Mutational analysis of a minibinder against a protein-glutamate methylesterase

The target was a protein-glutamate methylesterase from Bacteroidota.

Target sequence: MKSLPTLLVIGGSAGSLEVLMQLLPELKMDWPLAMIIVLHRKADSETLLSDLLSTKTCLCVKEAEEKDILLAGCIYVAPADYHLLIEPDGSLTLDASEKVHYSRPSIDVTFISAAEACGDRLYCLLLSGANMDGAEGLQIVHELGGFTAVQDPETAEASFMPKCAISTAKVDKVLNIREMIDFVRDLKE

Starting minibinder sequence: GSYSEEERERERERLRLFVMIKLYRYPYDKLIEKIENGNDTEEVRKEAEEKLEKVKELEKELKEVEQ

Predicted structure:
């Protein structure tokens, strides 16, 4: 049986990219977890999100592909128009089925899949955003032993997503931007 | 080959269905808890019925995939 790395899954929509642009530069080369990023974004032909984020960190950043294996020190970005699922062996699967909360990728889908695969070796962080995606997934993360964190709505450009999560889920921490940076930077395997 | 592609697609479908069932079953269970605790309204019962119907549809699909 293969040991999965400890995993951080970050979800968000409106206003969340700005938060990631502040967070990622603070992570050092030896940051010990794997990370998945699930952002709602418009399908557009400009820059891949992974290319943009790679300019802000020394960690490996790539757009997730079918059969990728989660590795510590690497960041996987959910591609547009696919749900990103985690298999029990830590491999990634892309799914083009129905949208959830009008979104694909859906934060709920990835949170739930990660919770099933990782159990208590999972941290989930929900950021700024304008709909309810992520809130129900966070509660399931909690039920399966994972750690739940949400951006302080007072610091969010779009506060509905973090507010919805706080009202829906058992949230272990509510973090402003500085607290979030400190928290994520100091995570241990 | 083609056999491994069919197996991979079936496993993806199983994973998707498993995740979606949990997404609907958890709210259903919470609504039932509300009813049992005395927060029993027509709105709560209707919402619970809708969640359960979705769960039943997904469970049927899962059984078909597993066959």
């Amino acid at each position: 049986m293969k040991s999965l790395p400890t995993l951080l899954v970050i979800g968000g929509s409106a206003g969340s990219l700005e938060v990631l642009m502040q967070l990622l530069p603070e992570l050092k080369m030896d940051w010990p977890l794997a990370m998945i990023i699930v952002l709602h974004r418009k399908a557009d032909s400009e820059t891949l999100l992974s290319d943009l984020l790679s300019t802000k960190t020394c960690l490996c950043v790539k757009e997730a592909e079918e059969k990728d294996i989660l590795l510590a020190g690497c960041i996987y970005v959910a591609p547009a128009d696919y749900h990103l699922l985690i298999e029990p062996d830590g491999s990634l699967t892309l799914d083009a089925s129905e949208k959830v909360h009008y979104s694909r990728p859906s934060i709920d889908v990835t949170f739930i899949s990660a919770a099933e695969a990782c159990g208590d070796r999972l941290y989930c962080l929900l950021l700024s955003g304008a709909n309810m995606d992520g809130a129900e997934g966070l509660q399931i993360v909690h039920e399966l032993g994972g750690f739940t964190a949400v951006q302080d709505p007072e610091t969010a450009e779009a506060s509905f997503m973090p507010k919805c999560a706080i009202s829906t889920a058992k949230v272990d921490k509510v973090l402003n931007i500085r607290e979030m940076i400190d928290f994520v930077r100091d995570l241990k395997e | 080959g083609s056999y491994s592609e069919e197996e991979r697609e079936r496993e993806r479908e199983r994973l998707r269905l498993f995740v979606m069932i949990k997404l609907y079953r958890y709210p259903y269970d919470k609504l039932i808890e509300k009813i049992e605790n005395g927060n029993d309204t027509e709105e709560v019962r209707k919402e619970a019925e809708e969640k359960l119907e979705k769960v039943k549809e997904l469970e049927k699909e899962l059984k078909e995939v597993e066959q």

All structures and changes in binding described here were predicted by computation, and none was measured in the laboratory.

1. The mutation of binder asparagine 39 to aspartate was flagged as probably indistinguishable in predicted binding from the starting design. Position 39 lay in a loop, and neither side chain made a lasting contact with the target, so the new charge presumably had little to act on. The starting sequence remained the working design.

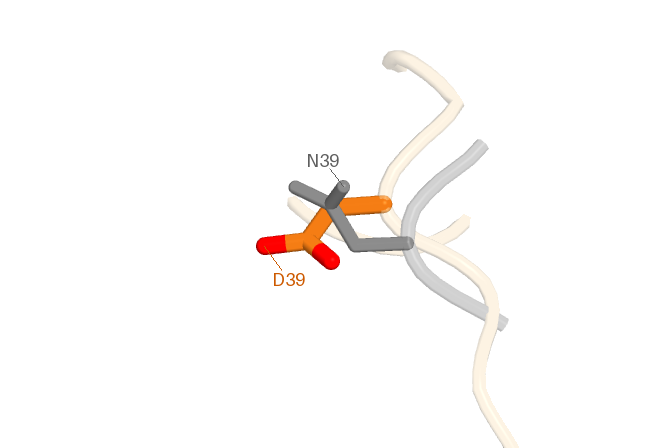
Asparagine 39 to aspartate, with no target residue near enough to draw; in the close-ups the old side chain is gray, the new one orange and target residues blue. Here and below, any dashes link polar atoms that lie close in one sampled model; the discussion ignores those that don't recur across predictions.

2. The computed verdict on lysine 22 to phenylalanine was reduced binding. Lys22, in the binder's first helix, had rested against target Ile112, Glu116 and Ile140 and formed a salt bridge with Glu116. The mutant could not be placed reliably on the target. Lysine offers a flexible hydrocarbon stem with a charged tip, which may have suited this mixed surface better than a rigid, neutral ring. The mutation was dropped.

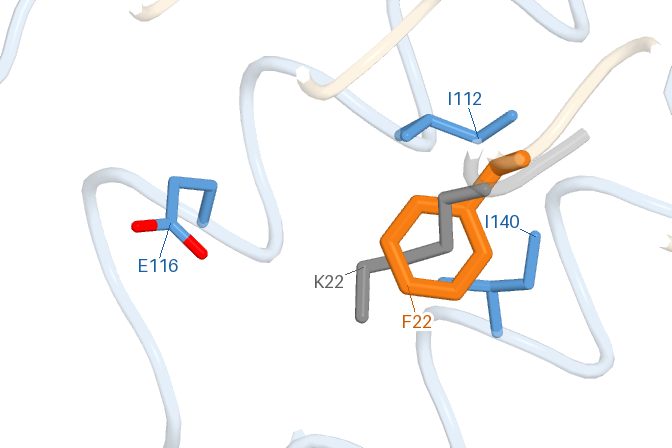
Lysine 22 to phenylalanine, with target Ile112, Glu116 and Ile140.

3. For the binder carrying leucine 15 to aspartate, phenylalanine 18 to alanine and valine 19 to alanine, predicted association was strongly disfavored relative to the working design. These residues shared a face of the first helix, where Leu15 had met target Leu85 and Glu87, Phe18 had met Glu116, and Val19 had met Val109, Ile112 and Ser113. No dependable binding geometry emerged. The mutations removed much nonpolar surface and put an acid where Leu15 had touched Glu87, although their separate effects could not be distinguished. None was kept.

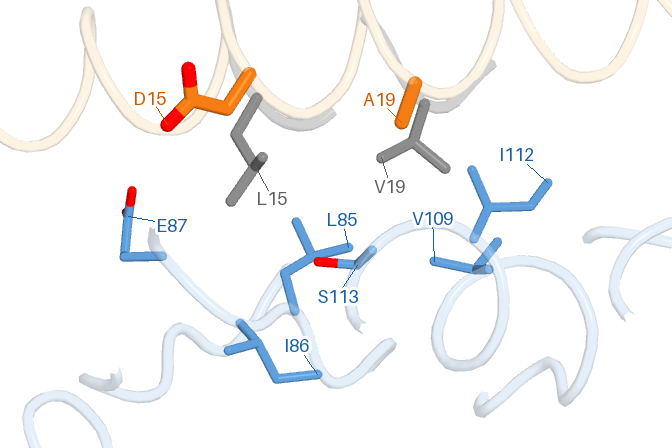
Valine 19 to alanine and leucine 15 to aspartate, overlaid on the earlier design's pose, with target Leu85, Ile86, Glu87, Val109, Ile112 and Ser113.

4. Leucine 15 to alanine, on its own, amounted to a large loss for predicted binding. Leucine had covered Leu85 and Glu87 on a target strand, whereas the alanine mutant had no well-defined position on the target. Since alanine adds no charge and fits readily into a helix, the likeliest cause was lost hydrophobic packing, with a methyl group too short to reach the strand. Leu15 was retained.

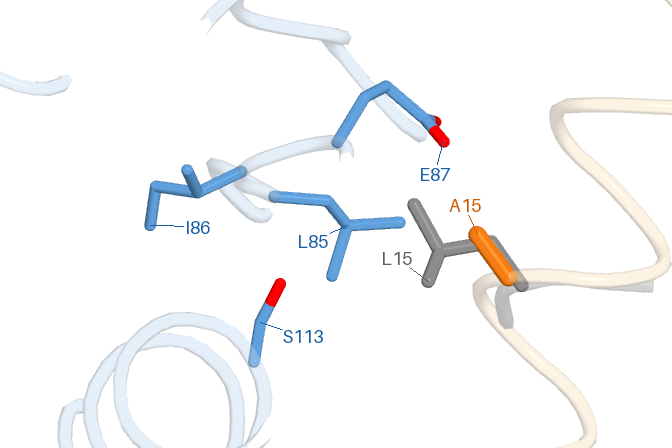
Leucine 15 to alanine, with target Leu85, Ile86, Glu87 and Ser113.

5. With lysine 30 to aspartate, modelled binding deteriorated relative to the working design. Lys30, farther along the first helix, had no persistent target contact, and the mutant's placement was uncertain, so contacts did not explain the result. Repulsion from nearby target Glu143, or aspartate's poor helix-forming tendency, might have contributed. The mutation was discarded.

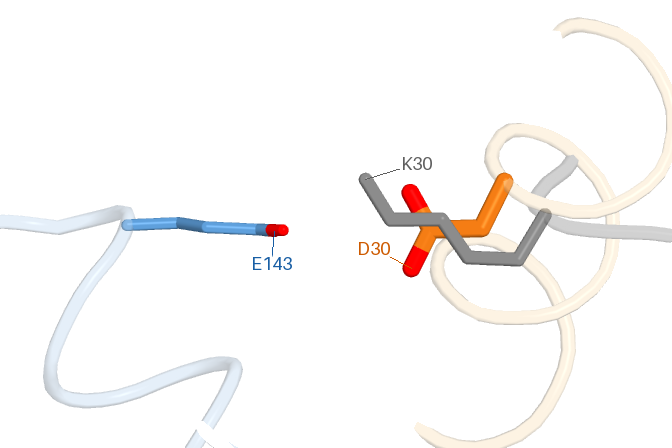
Lysine 30 to aspartate, with target Glu143.

6. Tyrosine 26 to phenylalanine was flagged as probably binding more tightly than the working design in the prediction. This first-helix tyrosine had hydrogen-bonded to target Gln139 and Glu143 while lying against both and Ile140. Without the hydroxyl, the ring settled against Glu136, Gln139 and Thr168. Elsewhere, binder Arg8 was no longer close to the like charge of target Lys67. Hydrogen bonds at a surface compete with water, and these may have been worth less than the ring's new seating. This mutant became the working design.

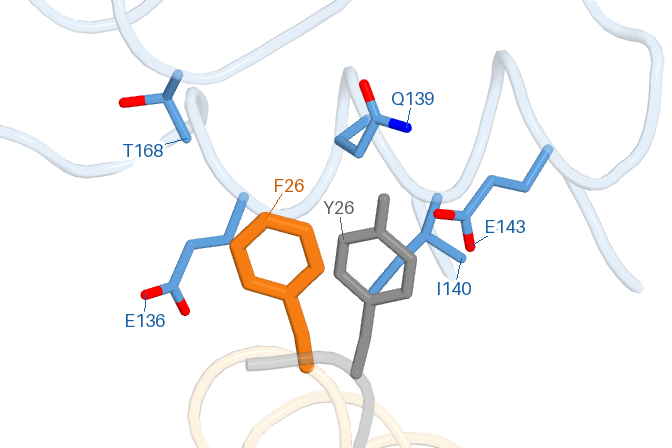
Tyrosine 26 to phenylalanine, with target Glu136, Gln139, Ile140, Glu143 and Thr168.

7. The verdict on glutamate 11 to arginine, arginine 12 to aspartate and valine 19 to phenylalanine was greatly reduced predicted binding. Glu11 had sat near the like charge of target Glu87. Arg12 had formed a salt bridge with Glu66 and hydrogen bonds to Thr93 and the Leu94 backbone, and Val19 had nestled among Val109, Ile112 and Ser113. The mutant yielded no trustworthy complex. Charge reversal opposite Glu66 and crowding at position 19 were both plausible causes, and any benefit from Arg11 would have been masked. The set was rejected.

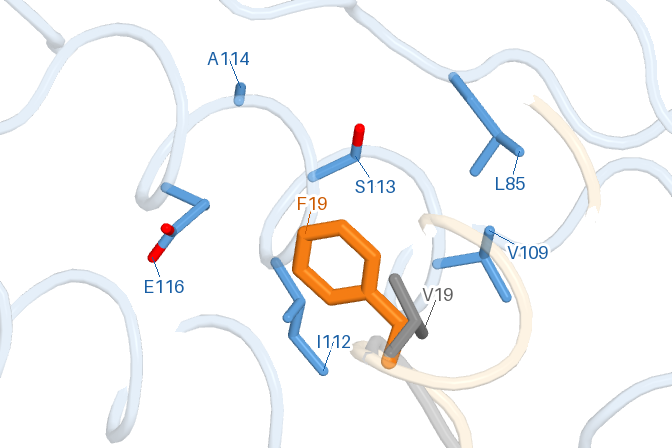
Valine 19 to phenylalanine, overlaid on the earlier design's pose, with target Leu85, Val109, Ile112, Ser113, Ala114 and Glu116.

8. For the binder carrying arginine 16 to phenylalanine and proline 27 to methionine, computed association was strongly favored over the working design. Arg16 had leaned on target Asp95, while Phe16 spread across His83, Leu85, Asp95, Ser97 and Glu98. Pro27 had lacked a stable contact in the working design, while Met27 reached Glu136. Binder Arg8 also returned to the vicinity of target Lys67. Broader packing may have helped, as may the removal of a helix-straining proline, but neither mutation was tested alone. Both were carried forward.

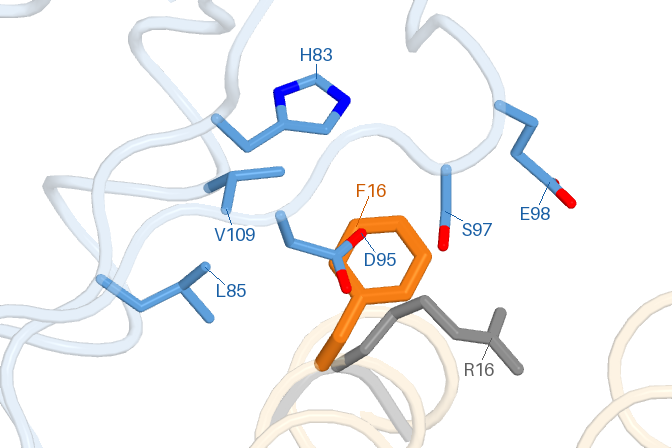
Arginine 16 to phenylalanine, with target His83, Leu85, Asp95, Ser97, Glu98 and Val109.

9. Glutamate 11 to histidine represented a loss for predicted binding. Glu11 had no regular partner on the target at this stage, and histidine gained a hydrogen bond to Glu87. However, binder Arg12 lost its packing against target Asp95, and binder Phe16 lost Glu98. The new bond apparently did not repay the disturbance farther along the helix, and Glu11 stayed.

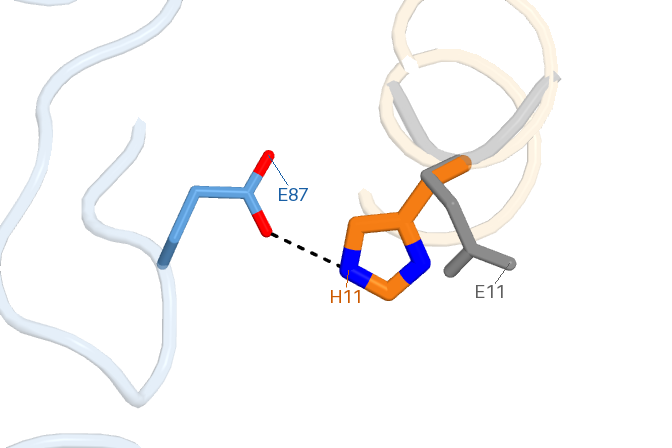
Glutamate 11 to histidine, with target Glu87.

10. With leucine 15 to phenylalanine, valine 19 to leucine and leucine 23 to isoleucine, expected binding deteriorated sharply. Leu15 had contacted target Leu85 and Glu87; Val19 had contacted Leu85, Val109, Ile112 and Ser113; and Leu23 had contacted Asp108, Ile112 and Glu136. The mutant found no convincing fit. All the replacements were hydrophobic but differed in bulk or branching, which suggested that shape mattered along this stripe of the helix. No individual mutation could be blamed, and none was adopted.

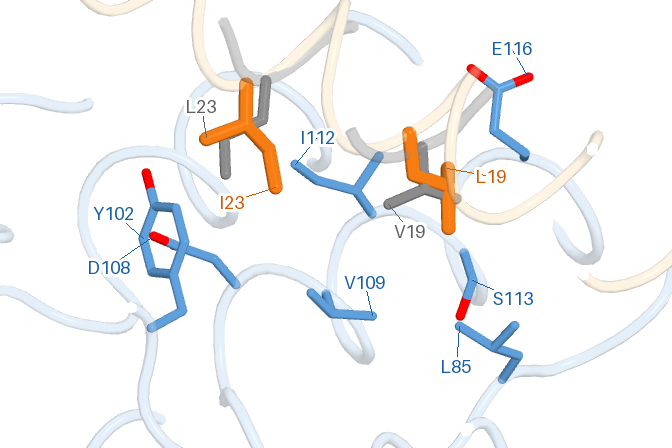
Valine 19 to leucine and leucine 23 to isoleucine, with target Leu85, Tyr102, Asp108, Val109, Ile112, Ser113 and Glu116.

11. Glycine 1 to serine was flagged as probably no different from the working design in modelled binding. This residue, in the binder's amino-terminal loop, did not engage the target consistently in either form, leaving the added hydroxyl no evident role. Gly1 was kept.

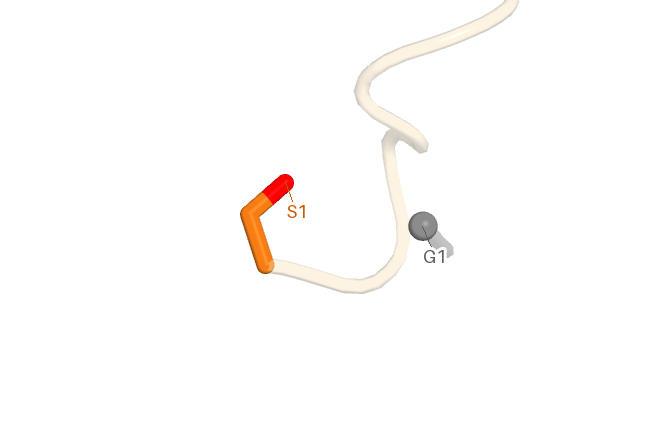
Glycine 1 to serine, with the old binder overlaid on the new pose and no target residue near enough to draw.

12. The verdict on glutamate 13 to arginine, lysine 22 to arginine and lysine 30 to glutamine was essentially unchanged predicted binding. Position 13, previously unengaged, gained a hydrogen bond to target Ser97 and a salt bridge with Glu98. Arg22 kept lysine's salt bridge with Glu116 and its packing on Ile112 and Ile140, but otherwise leaned on Leu144 in place of Glu116. Position 30 remained without a partner. Meanwhile, binder Phe16 lost target Leu85, and binder Met20 and Lys54 both lost Glu98. Gains and losses may have cancelled, and the working design stood.

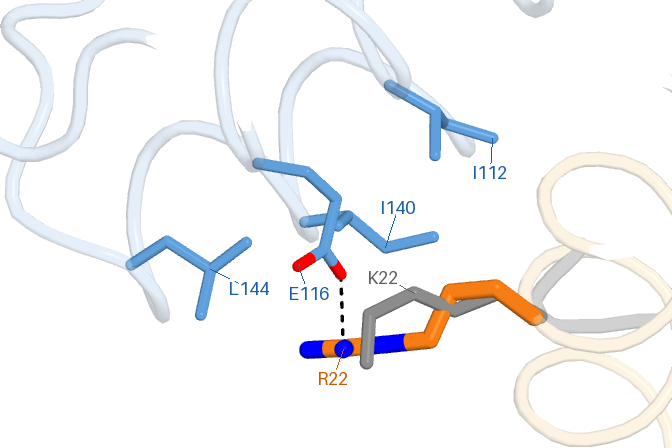
Lysine 22 to arginine, with target Ile112, Glu116, Ile140 and Leu144.

13. For the binder carrying phenylalanine 16 to arginine, methionine 20 to alanine and methionine 27 to arginine, predicted association was favored over the working design. Arg16 gave up the ring's broad packing but formed a salt bridge with target Asp95 and rested on Ser97. Met20 had touched Glu98 and Val100, whereas alanine only grazed Val100. Arg27 kept methionine's contact with Glu136 and added a salt bridge to it. Elsewhere, binder Arg14 took over the salt bridge with target Glu116 from Lys22, Phe18 gained target Ile112, Glu11 met target Glu87, and Phe26 lost target Ile140. Better charge matching with this acidic surface was a plausible explanation, though the credit could not be divided. All three mutations entered the working design.

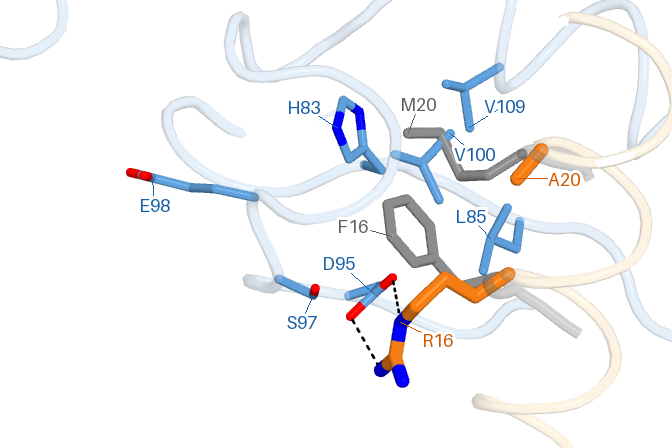
Phenylalanine 16 to arginine and methionine 20 to alanine, with target His83, Leu85, Asp95, Ser97, Glu98, Val100 and Val109.

14. Lysine 22 to arginine, made alone, counted as a loss for computed binding. Lys22 had been lying against target Ile112 and Ile140, and arginine added Leu144 and a salt bridge with Glu116. Binder Glu13 also paired with target Lys99. However, binder Arg14 lost its own bridge to Glu116, and Phe18 left Ile112. Arg22 seemed to compete for an acid that already had a partner, unlike in mutant 12, where it had simply inherited lysine's bridge. The mutation was not kept.

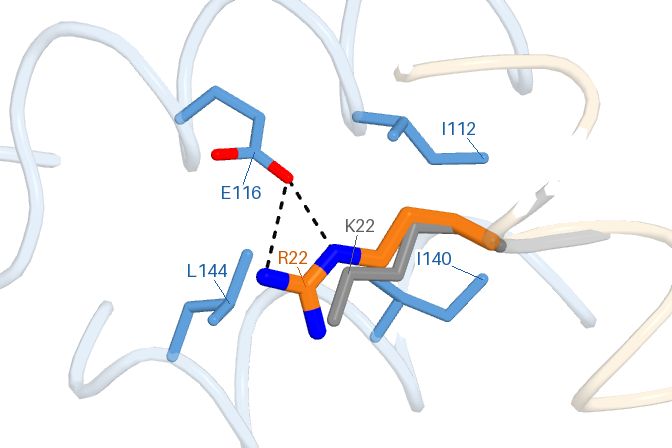
Lysine 22 to arginine, with target Ile112, Glu116, Ile140 and Leu144.

15. With glutamate 13 to arginine and lysine 22 to arginine together, predicted binding deteriorated greatly. Arg22 again added target Leu144 and Glu116, while binder Arg14 lost Glu116 and Phe18 lost Ile112. Position 13 had no lasting target contact before or after, and binder Arg16 came away from Ser97. Comparison with mutant 14 pointed to an extra cost from Arg13 in this setting. It lacked the partners it had found in mutant 12 and may have repelled the restored Arg16, one helical turn away. Neither mutation was retained.

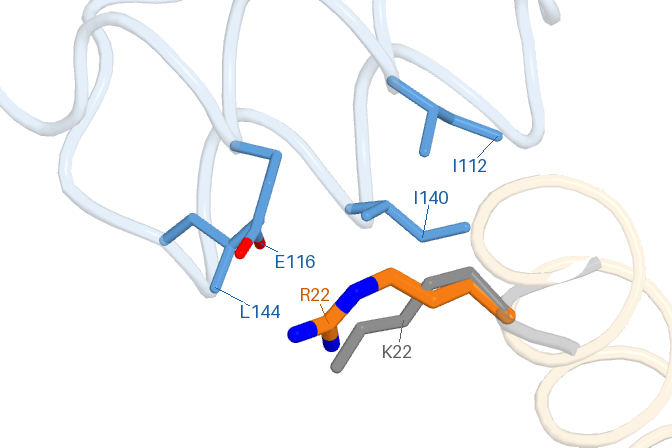
Lysine 22 to arginine in the double mutant, with target Ile112, Glu116, Ile140 and Leu144.

The best design overall was mutant 13, which had a confidently modelled interface and was predicted to bind far better than the start. Its net changes were methionine 20 to alanine, tyrosine 26 to phenylalanine and proline 27 to arginine.

Final sequence: GSYSEEERERERERLRLFVAIKLYRFRYDKLIEKIENGNDTEEVRKEAEEKLEKVKELEKELKEVEQ

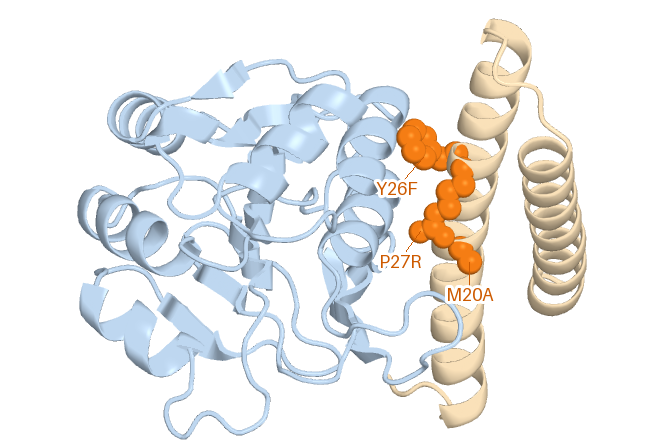
The final complex, with the target in pale blue, the binder in pale orange and side chains that differ from the start as orange spheres.

The predictions favored a binder helix with a closely fitted nonpolar stripe. Leu15 lay on target Leu85, Ile86 and Glu87, the compact Val19 sat among Val109, Ile112 and Ser113, and Phe18, Leu23 and the stem of Lys22 gathered around Ile112. At position 26, phenylalanine was preferred to tyrosine, while position 20 could be as small as alanine. Around this stripe, the favored design matched arginines to target acids: Arg12 to Glu66, Arg14 to Glu116, Arg16 to Asp95 and Arg27 to Glu136. Phenylalanine was also accommodated at position 16.

The predictions argued against shortening Leu15, placing phenylalanine at 22, histidine at 11 or aspartate at 30, and, from combined mutations only, reshaping the nonpolar stripe or reversing the charge of Arg12. They also disfavored arginine at 22 once Arg14 had engaged target Glu116, especially with arginine at 13. Added hydrogen bonds and salt bridges brought no predicted benefit where they came at the expense of neighboring contacts.